# A nanobody against a Lactobacillales helix-turn-helix protein

The target, a helix-turn-helix domain-containing protein from Lactobacillales (possibly one domain of it): MTEMKILLSDDQMGIISTQLSDLITSEIEKIKTQENLQHRYMNKKQTCNYLQVSNNTLDGWIKDGLPLIQIHGSNRYDRIAIDQWLASLAK

The starting nanobody: QVQLQESGGGLVQPGGSLRLSCAASGSISNVYATGWYRQAPGKQREPVAISLRSGGAVYAEPVKGRFTISRDNAQNKVYLQMNSLKPEDTAVYYCWLRREGEEYASWGQGTQVTVSS

Co-folded model of the target and the binder:
Amino acid sequence: MTEMKILLSDDQMGIISTQLSDLITSEIEKIKTQENLQHRYMNKKQTCNYLQVSNNTLDGWIKDGLPLIQIHGSNRYDRIAIDQWLASLAK
Amino acid sequence: QVQLQESGGGLVQPGGSLRLSCAASGSISNVYATGWYRQAPGKQREPVAISLRSGGAVYAEPVKGRFTISRDNAQNKVYLQMNSLKPEDTAVYYCWLRREGEEYASWGQGTQVTVSS
């Protein structure tokens, strides 16, 4: 279940998005009882755990172009944007 | 533009190991990112591992703890060490790399890995 979206190309995302919308619609209604959203927007610790890298490695990836969002001096990390950036490296 | 050639694939029993090699036609010391994709019969090509120049690697969930990407800049090679192989790992494995400043990655032709029970 877990990792298809991390590594999808833009073209593959289009194909999968269409087929997933039908399947996901029924599952999303069930999931509304709710997890805390560690799924899309993350802090730095969560991002290191998601990518399985150290703080120093993540700092290097930020210098290499890993996307982040700065709000009032704190950083937030959009998991979807990171997955798209990783997939774009192989384009 | 660098040319890539994979080798090291083959037939292996479940639980076995293989080391894939990806030979580059030029220097890889300026590689920005490199990685491996695989494509099983009837499936879309999927990523396996990504390594960036600043260190570290990202692995697809089904291969975490079993596969390791590495590179040897002196020999212009990228490797994928595959341990504890499963039938689900059967696929054609492709290496890719992207040197700094290049708009597109270079891709190899692929090497077949077959894990038969």

The site is mostly helical, and spans two stretches of the target: Y50 to D64, which includes W61, and W85 to the C-terminal K91. In the starting complex, binder CDR2 lies against target W61, D64, W85 and L86, while CDR1 reaches target D64 and L89. CDR3 and the framework residues Y37 and W107 meet the end of the target chain, from S88 to K91.

All structures and changes in binding here are computed predictions, not lab measurements. Residues are numbered sequentially along each chain, with no antibody scheme. Mutations are always in the binder, and each variant is built on and compared with the current lead, which at first is the starting nanobody.

## The CDR loops along target D64 and L89

S54R, in CDR2, ranks about the same as the starting design. The serine sits against target G60 and hydrogen-bonds to target D64. Arginine makes a salt bridge with D64, bonds to the G60 backbone and extends to target K63. The added contacts bring no predicted gain, perhaps because fixing a long, flexible side chain in place offsets them. The serine stays.

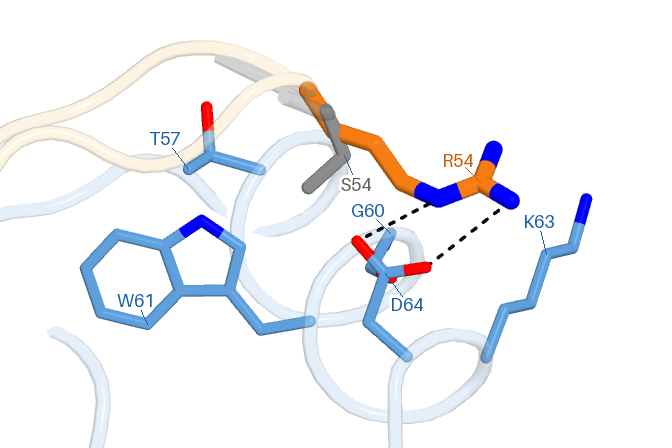
S54R beside target G60, K63 and D64, with the old side chain in gray, the new one in orange and target residues in blue. In every panel, a dashed line is a polar contact in that particular model; the text follows the consensus of the predictions, so the two can differ.

Y32F+L52Y ranks far worse. In the current lead, Y32 of CDR1 rests on target D64 and L89 and hydrogen-bonds to the D64 backbone, while L52 of CDR2 nestles against target W61, W85 and L89. The variant has no reliable docked structure, so its contacts are unknown. It removes a hydrogen-bonding hydroxyl at 32 and brings a rigid ring into a hydrophobic patch at 52, and this pair alone cannot tell the two effects apart.

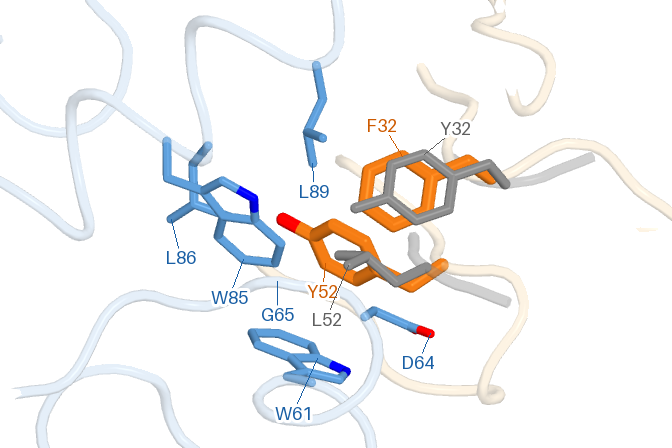
Y32F+L52Y laid onto the earlier design's pose, near target W61, D64, W85 and L89.

R98K, in CDR3, leaves predicted affinity essentially unchanged. Arginine donates a hydrogen bond to the backbone of target S88, and lysine donates one to the backbone of target L89 instead. Carbonyls at the C-terminal end of a helix often lack partners, and either long, positive side chain seems able to serve. The current lead keeps R98.

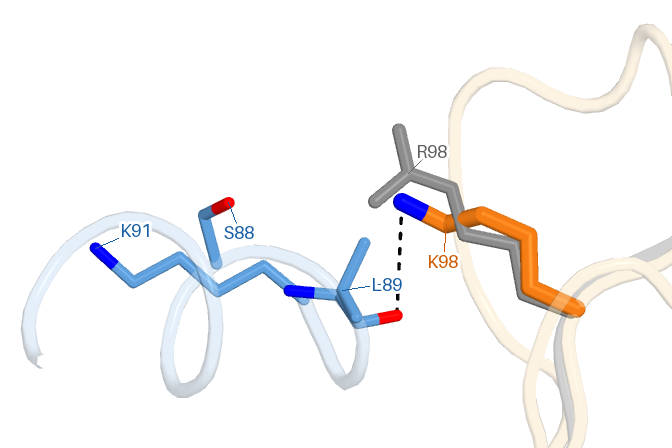
R98K with target S88, L89 and K91.

A33G+A57S is predicted to destabilize the complex. Binder A33 in CDR1 lies against target L89, whereas A57 in CDR2 only grazes target L51, V53 and W61. The variant cannot be placed on the target with confidence. Glycine gives up a methyl contact and loosens the backbone, and serine brings a polar group toward nonpolar neighbors. Either could be responsible, and both alanines remain.

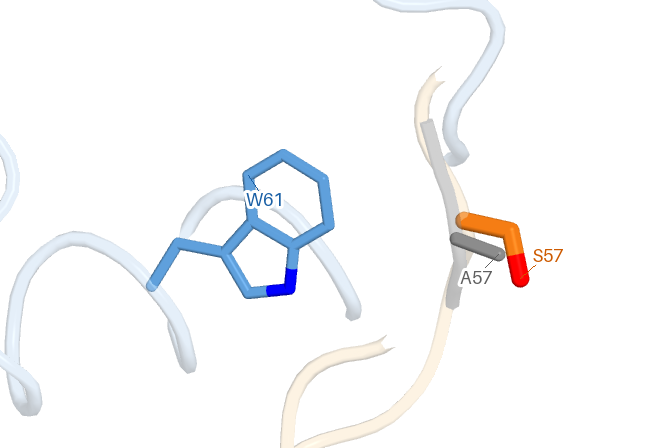
A57S next to target W61.

## Position 98 at the helix end and position 52 at the tryptophans

With R98F, predicted affinity is much lower. The arginine's hydrogen bond to the target S88 backbone is one that phenylalanine's side chain cannot make, and no trustworthy pose emerges. Since lysine is tolerated, the likely problem is loss of the charged donor, although the ring's shape may also matter.

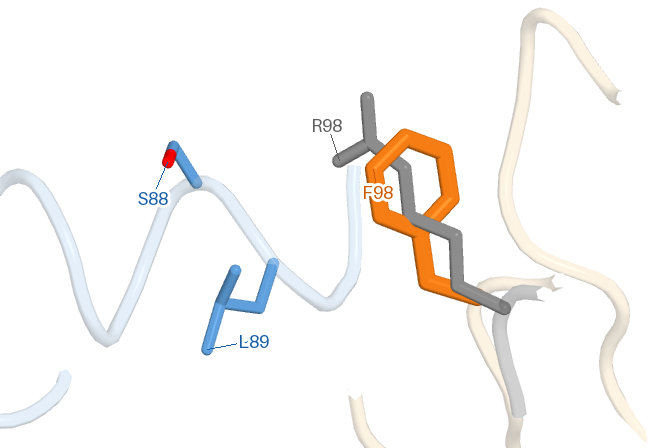
R98F overlaid on the earlier design's pose, beside target S88 and L89.

L52V ranks level with the current lead. Valine keeps leucine's contacts with target W61 and W85, loses target L89 and picks up target D64. Nearby, binder V58 gains a contact with target L51. The patch apparently accepts a smaller aliphatic residue through an even trade of contacts, and the mutation is not carried forward.

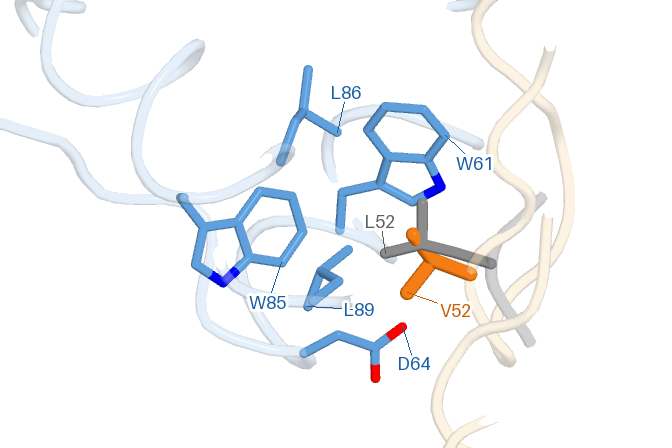
L52V among target W61, D64, W85 and L89.

R98V is predicted to destabilize the complex severely. Valine is short and nonpolar, with no way to replace the arginine's bond to the target S88 backbone, and the variant's placement is uncertain. A small and a large hydrophobic residue now fare alike here, which suggests that the position depends on a long, positively charged donor.

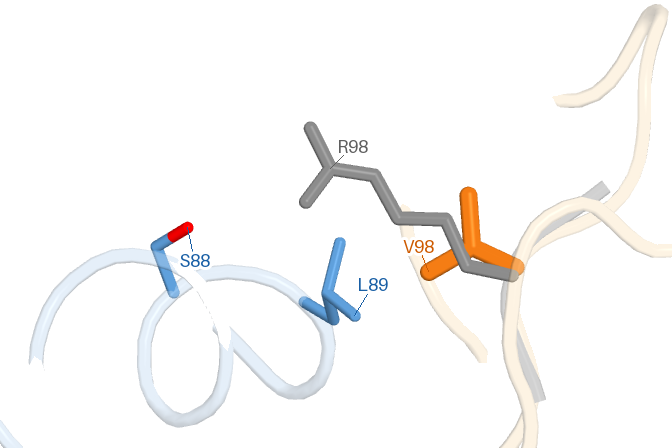
R98V superposed on the earlier design's pose, with target S88 and L89.

L52W+A105K ranks far lower. Binder L52 normally fits against target W61, W85 and L89. Binder A105, in CDR3, touches target A90 and shares a backbone-to-backbone hydrogen bond with target K91. There is no dependable model of the new interface. Tryptophan may crowd the patch, as tyrosine may have done, but lysine also adds bulk and positive charge near target K91, so neither mutation can be singled out.

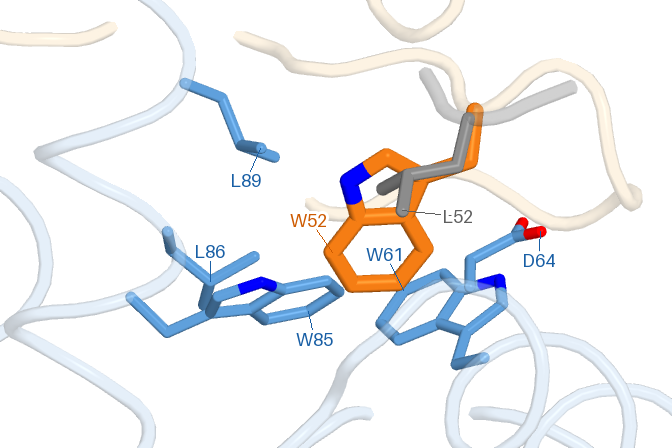
L52W laid onto the earlier design's pose, among target W61, W85, L86 and L89.

For L52M, predicted affinity is higher. Methionine retains leucine's contacts with target W61, W85 and L89 and adds target D64, combining what leucine and valine each reach. Its unbranched, flexible chain can probably follow the surface of the two tryptophans in a way that a rigid ring could not, and sulfur pairs well with aromatic faces. This variant becomes the current lead.

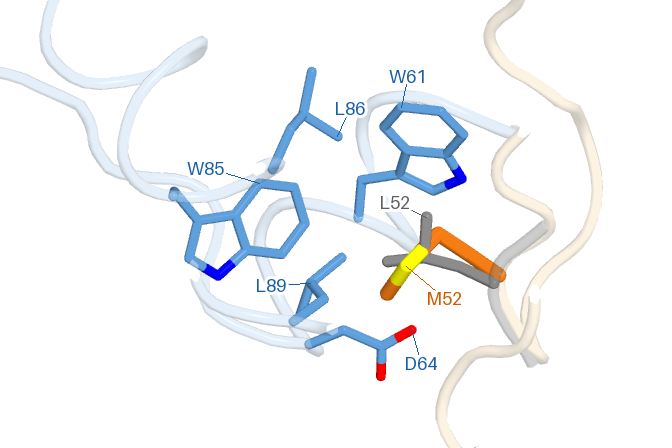
L52M with target W61, D64, W85 and L89.

## The CDR2 turn and the interface rim

A57I ranks worse than the current lead. The alanine brushes target L51 and W61, and isoleucine keeps only a faint contact with L51. The extra hydrophobic bulk therefore finds nothing to fill. Such marginal contacts explain little, though a β-branched residue might alter the shape of the loop. A57 is retained.

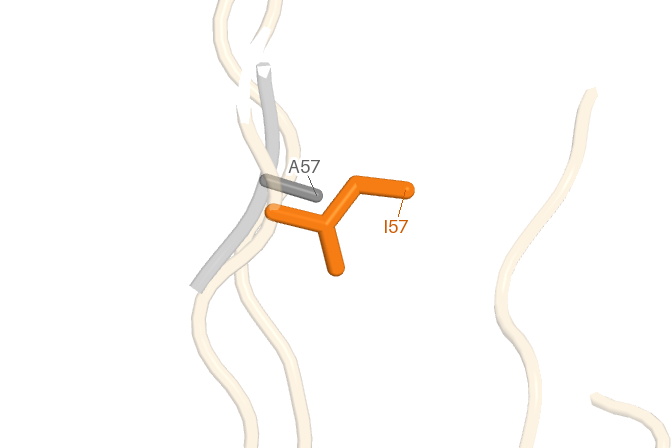
A57I, with no target residue close enough to be drawn.

G56K+E103Q lowers predicted affinity sharply. Both original residues are peripheral: G56 in CDR2 skims target T57 and W61, and E103 in CDR3 lightly touches target K91. No binding mode is predicted with confidence. Lysine may not fit where the turn has a glycine, while glutamine removes a negative charge near target K91. The pair does not isolate either effect.

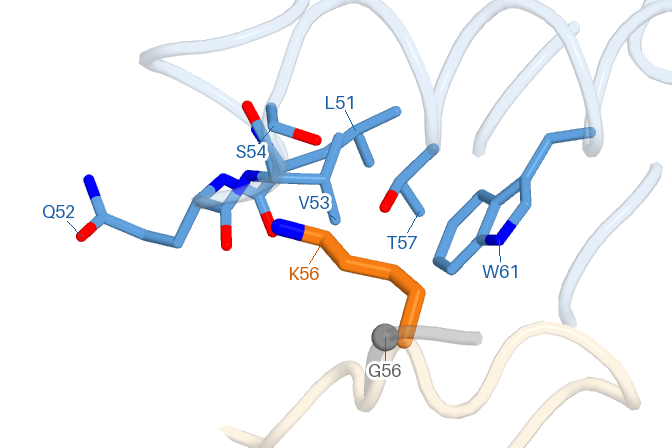
G56K overlaid on the earlier design's pose, near target L51, V53, T57 and W61.

Y32F+R99L is predicted to stabilize the complex, and becomes the current lead. Phenylalanine at 32 still leans on target D64, but loses tyrosine's hydrogen bond to the D64 backbone and, in this model, its contact with target L89. Position 99 in CDR3 makes no consistent target contact as arginine or leucine. The contacts do not explain the gain, and neither mutation can take sole credit. Still, F32 is tolerated in this setting, which points toward L52Y as the likelier problem in Y32F+L52Y.

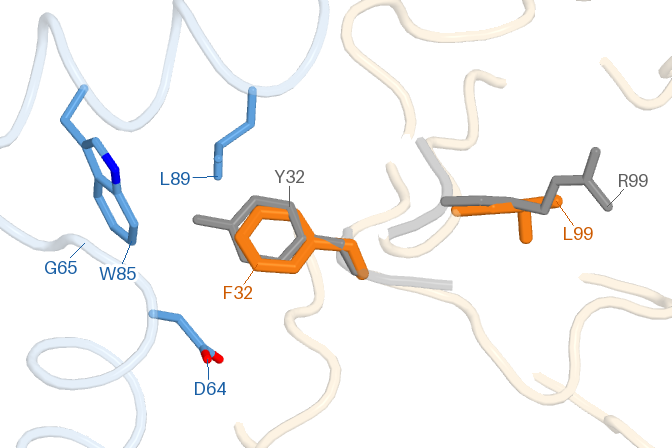
Y32F+R99L, shown with target D64, G65, W85 and L89.

G56L ranks far worse. The glycine has only glancing contact with target T57 and W61, yet replacing it alone leaves the nanobody without a well-defined pose. The turn may need backbone angles that favor glycine, or there may be no room for a large side chain so near the target helix. Either reading also fits the G56K+E103Q result.

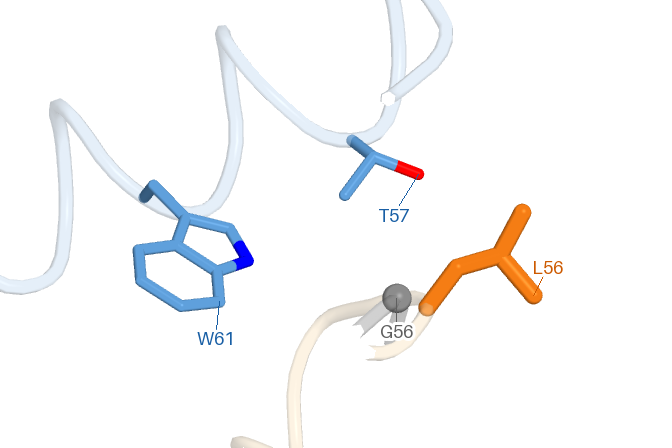
G56L beside target T57 and W61.

S54P is predicted to be strongly destabilizing. In the current lead, the serine lies against target G60 and hydrogen-bonds to target W61. The proline variant yields no credible pose. Proline has neither a side-chain donor nor a backbone NH, and its ring restricts the loop. Since the much larger arginine was tolerated, lost hydrogen bonding or a distorted turn is a more plausible cause than size.

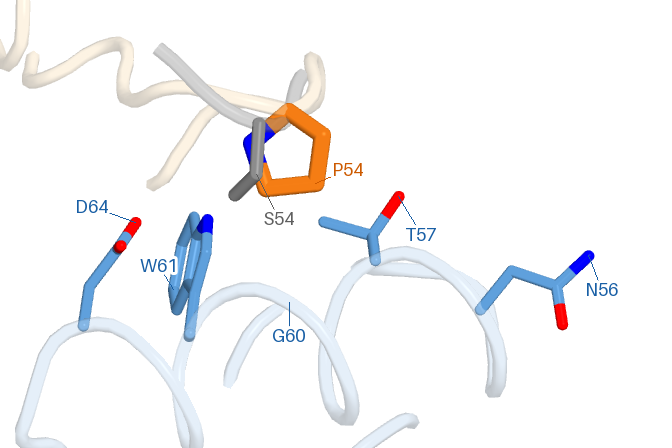
S54P with target T57, G60, W61 and D64.

## CDR2 against target W61 and D64

R53G ranks higher than the current lead and replaces it. The arginine lies along target D64 and forms a salt bridge with it, whereas glycine has no stable contact with the target. Elsewhere, binder V58 picks up target L86 and binder S54 loses its packing against target G60. An exposed salt bridge can be worth little once desolvation is paid for, and glycine may let CDR2 settle more comfortably on the hydrophobic surface.

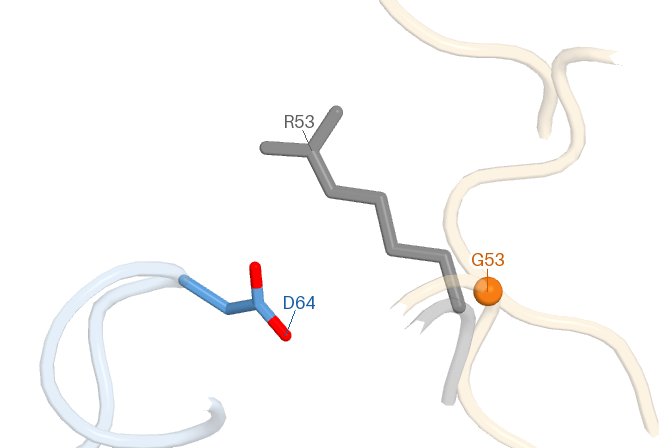
R53G next to target D64.

Predicted affinity is lower for S54V+A57V. Serine at 54 now hydrogen-bonds to target D64, and valine gives up that bond for slight contact with target G60, W61 and D64. At 57, valine only brushes target L51, V53 and W61, just as alanine does. Binder M52 also loses its contact with target D64. The missing hydrogen bond is a plausible cost, but so is β-branching at 57, given the A57I result. Neither mutation is kept.

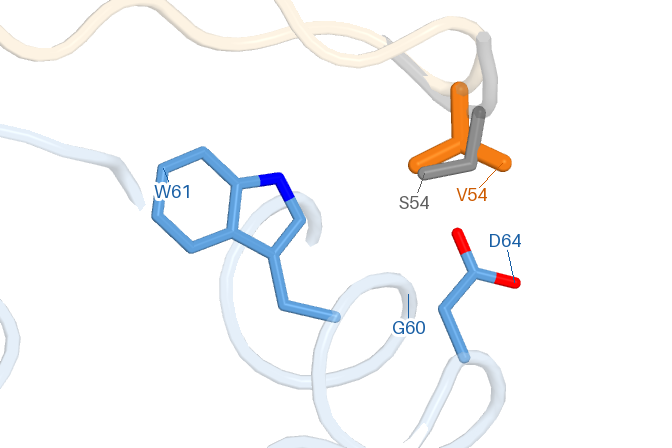
S54V near target G60, W61 and D64.

G56L, this time on the lead that carries G53, again ranks far lower. Leucine replaces a glycine that just skims target T57 and W61, and once more the docking is unreliable. A new glycine three residues away evidently does not compensate, which supports a local need for glycine at 56.

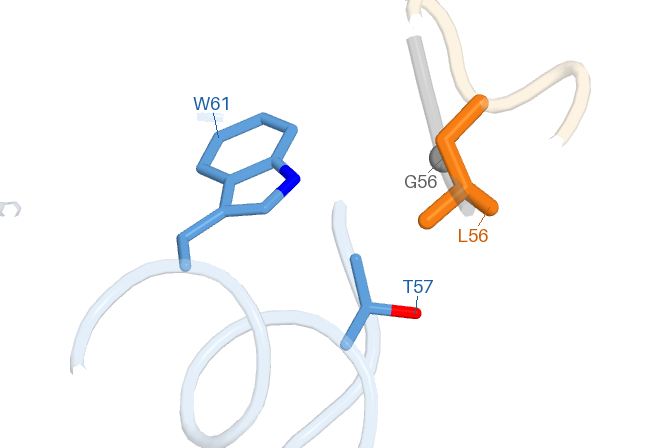
G56L alongside target T57 and W61.

M52L+G53R ranks worse than the current lead. Restoring these two starting residues brings back the salt bridge from position 53 to target D64, along with the contact between binder S54 and target G60. Leucine at 52 keeps target W61, W85 and L89 but lacks methionine's reach to D64. The pair does not apportion the loss, though it agrees with the separate gains from L52M and R53G. The current lead stands.

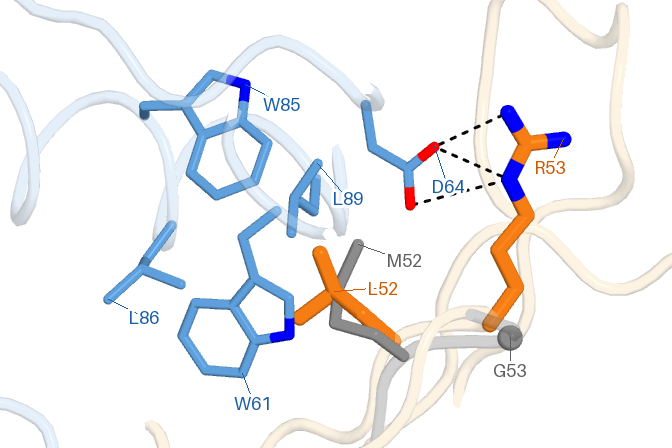
M52L+G53R with target W61, D64, W85 and L89.

## The whole interface

The best design overall carries Y32F+L52M+R53G+R99L. It ranks far better than the starting nanobody, and its interface is predicted with confidence. In this model, binder F32 touches both target D64 and L89, and binder R98 bonds to the backbones of both target S88 and L89.

Its sequence: QVQLQESGGGLVQPGGSLRLSCAASGSISNVFATGWYRQAPGKQREPVAISMGSGGAVYAEPVKGRFTISRDNAQNKVYLQMNSLKPEDTAVYYCWLRLEGEEYASWGQGTQVTVSS

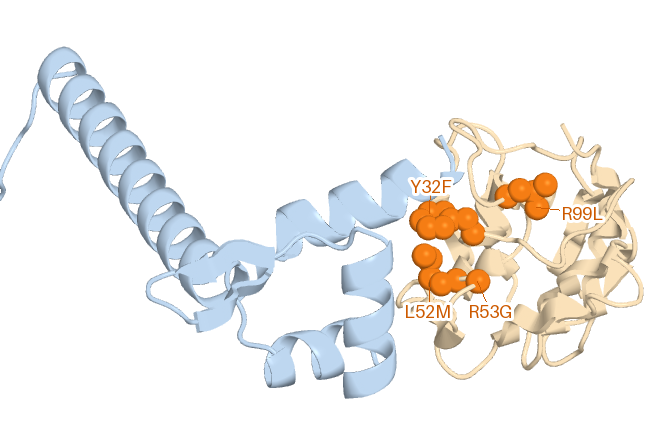
The whole final complex, with the target in pale blue, the binder in pale orange and the side chains that differ from the start as orange spheres.

## What this target wants from a binder

The predictions favor hydrophobic coverage of target W61, W85, L86, L89 and A90. At binder position 52, flexible methionine does best, with leucine and valine behind it. Binder F32, A33, I50, V58 and W96 surround this core, while Y104, A105 and W107 cover target A90 and K91. Most of these supporting residues were never varied alone, so their roles are inferred from the modelled contacts.

Among polar contacts, the predictions favor a long, positive donor at binder 98, arginine or lysine, for the backbone at the target's helix end. Position 54 suits a hydrogen-bonding side chain near target D64, and serine is enough. Binder G55 and W107 add hydrogen bonds to target W61 and the A90 backbone, respectively. The CDR2 turn does best with small residues: glycine at 53 and 56, and alanine at 57. F32 and L99 are favored as a pair, for reasons the contacts leave open.

The predictions argue against hydrophobic residues at 98, proline at 54, and added bulk at 56 or 57. Aromatic rings at 52 also look unfavorable, though they appear only alongside other mutations. Salt bridges to target D64 are not worth pursuing for their own sake: adding one from position 54 leaves predicted affinity about the same, and replacing the arginine that makes one from position 53 with glycine raises it.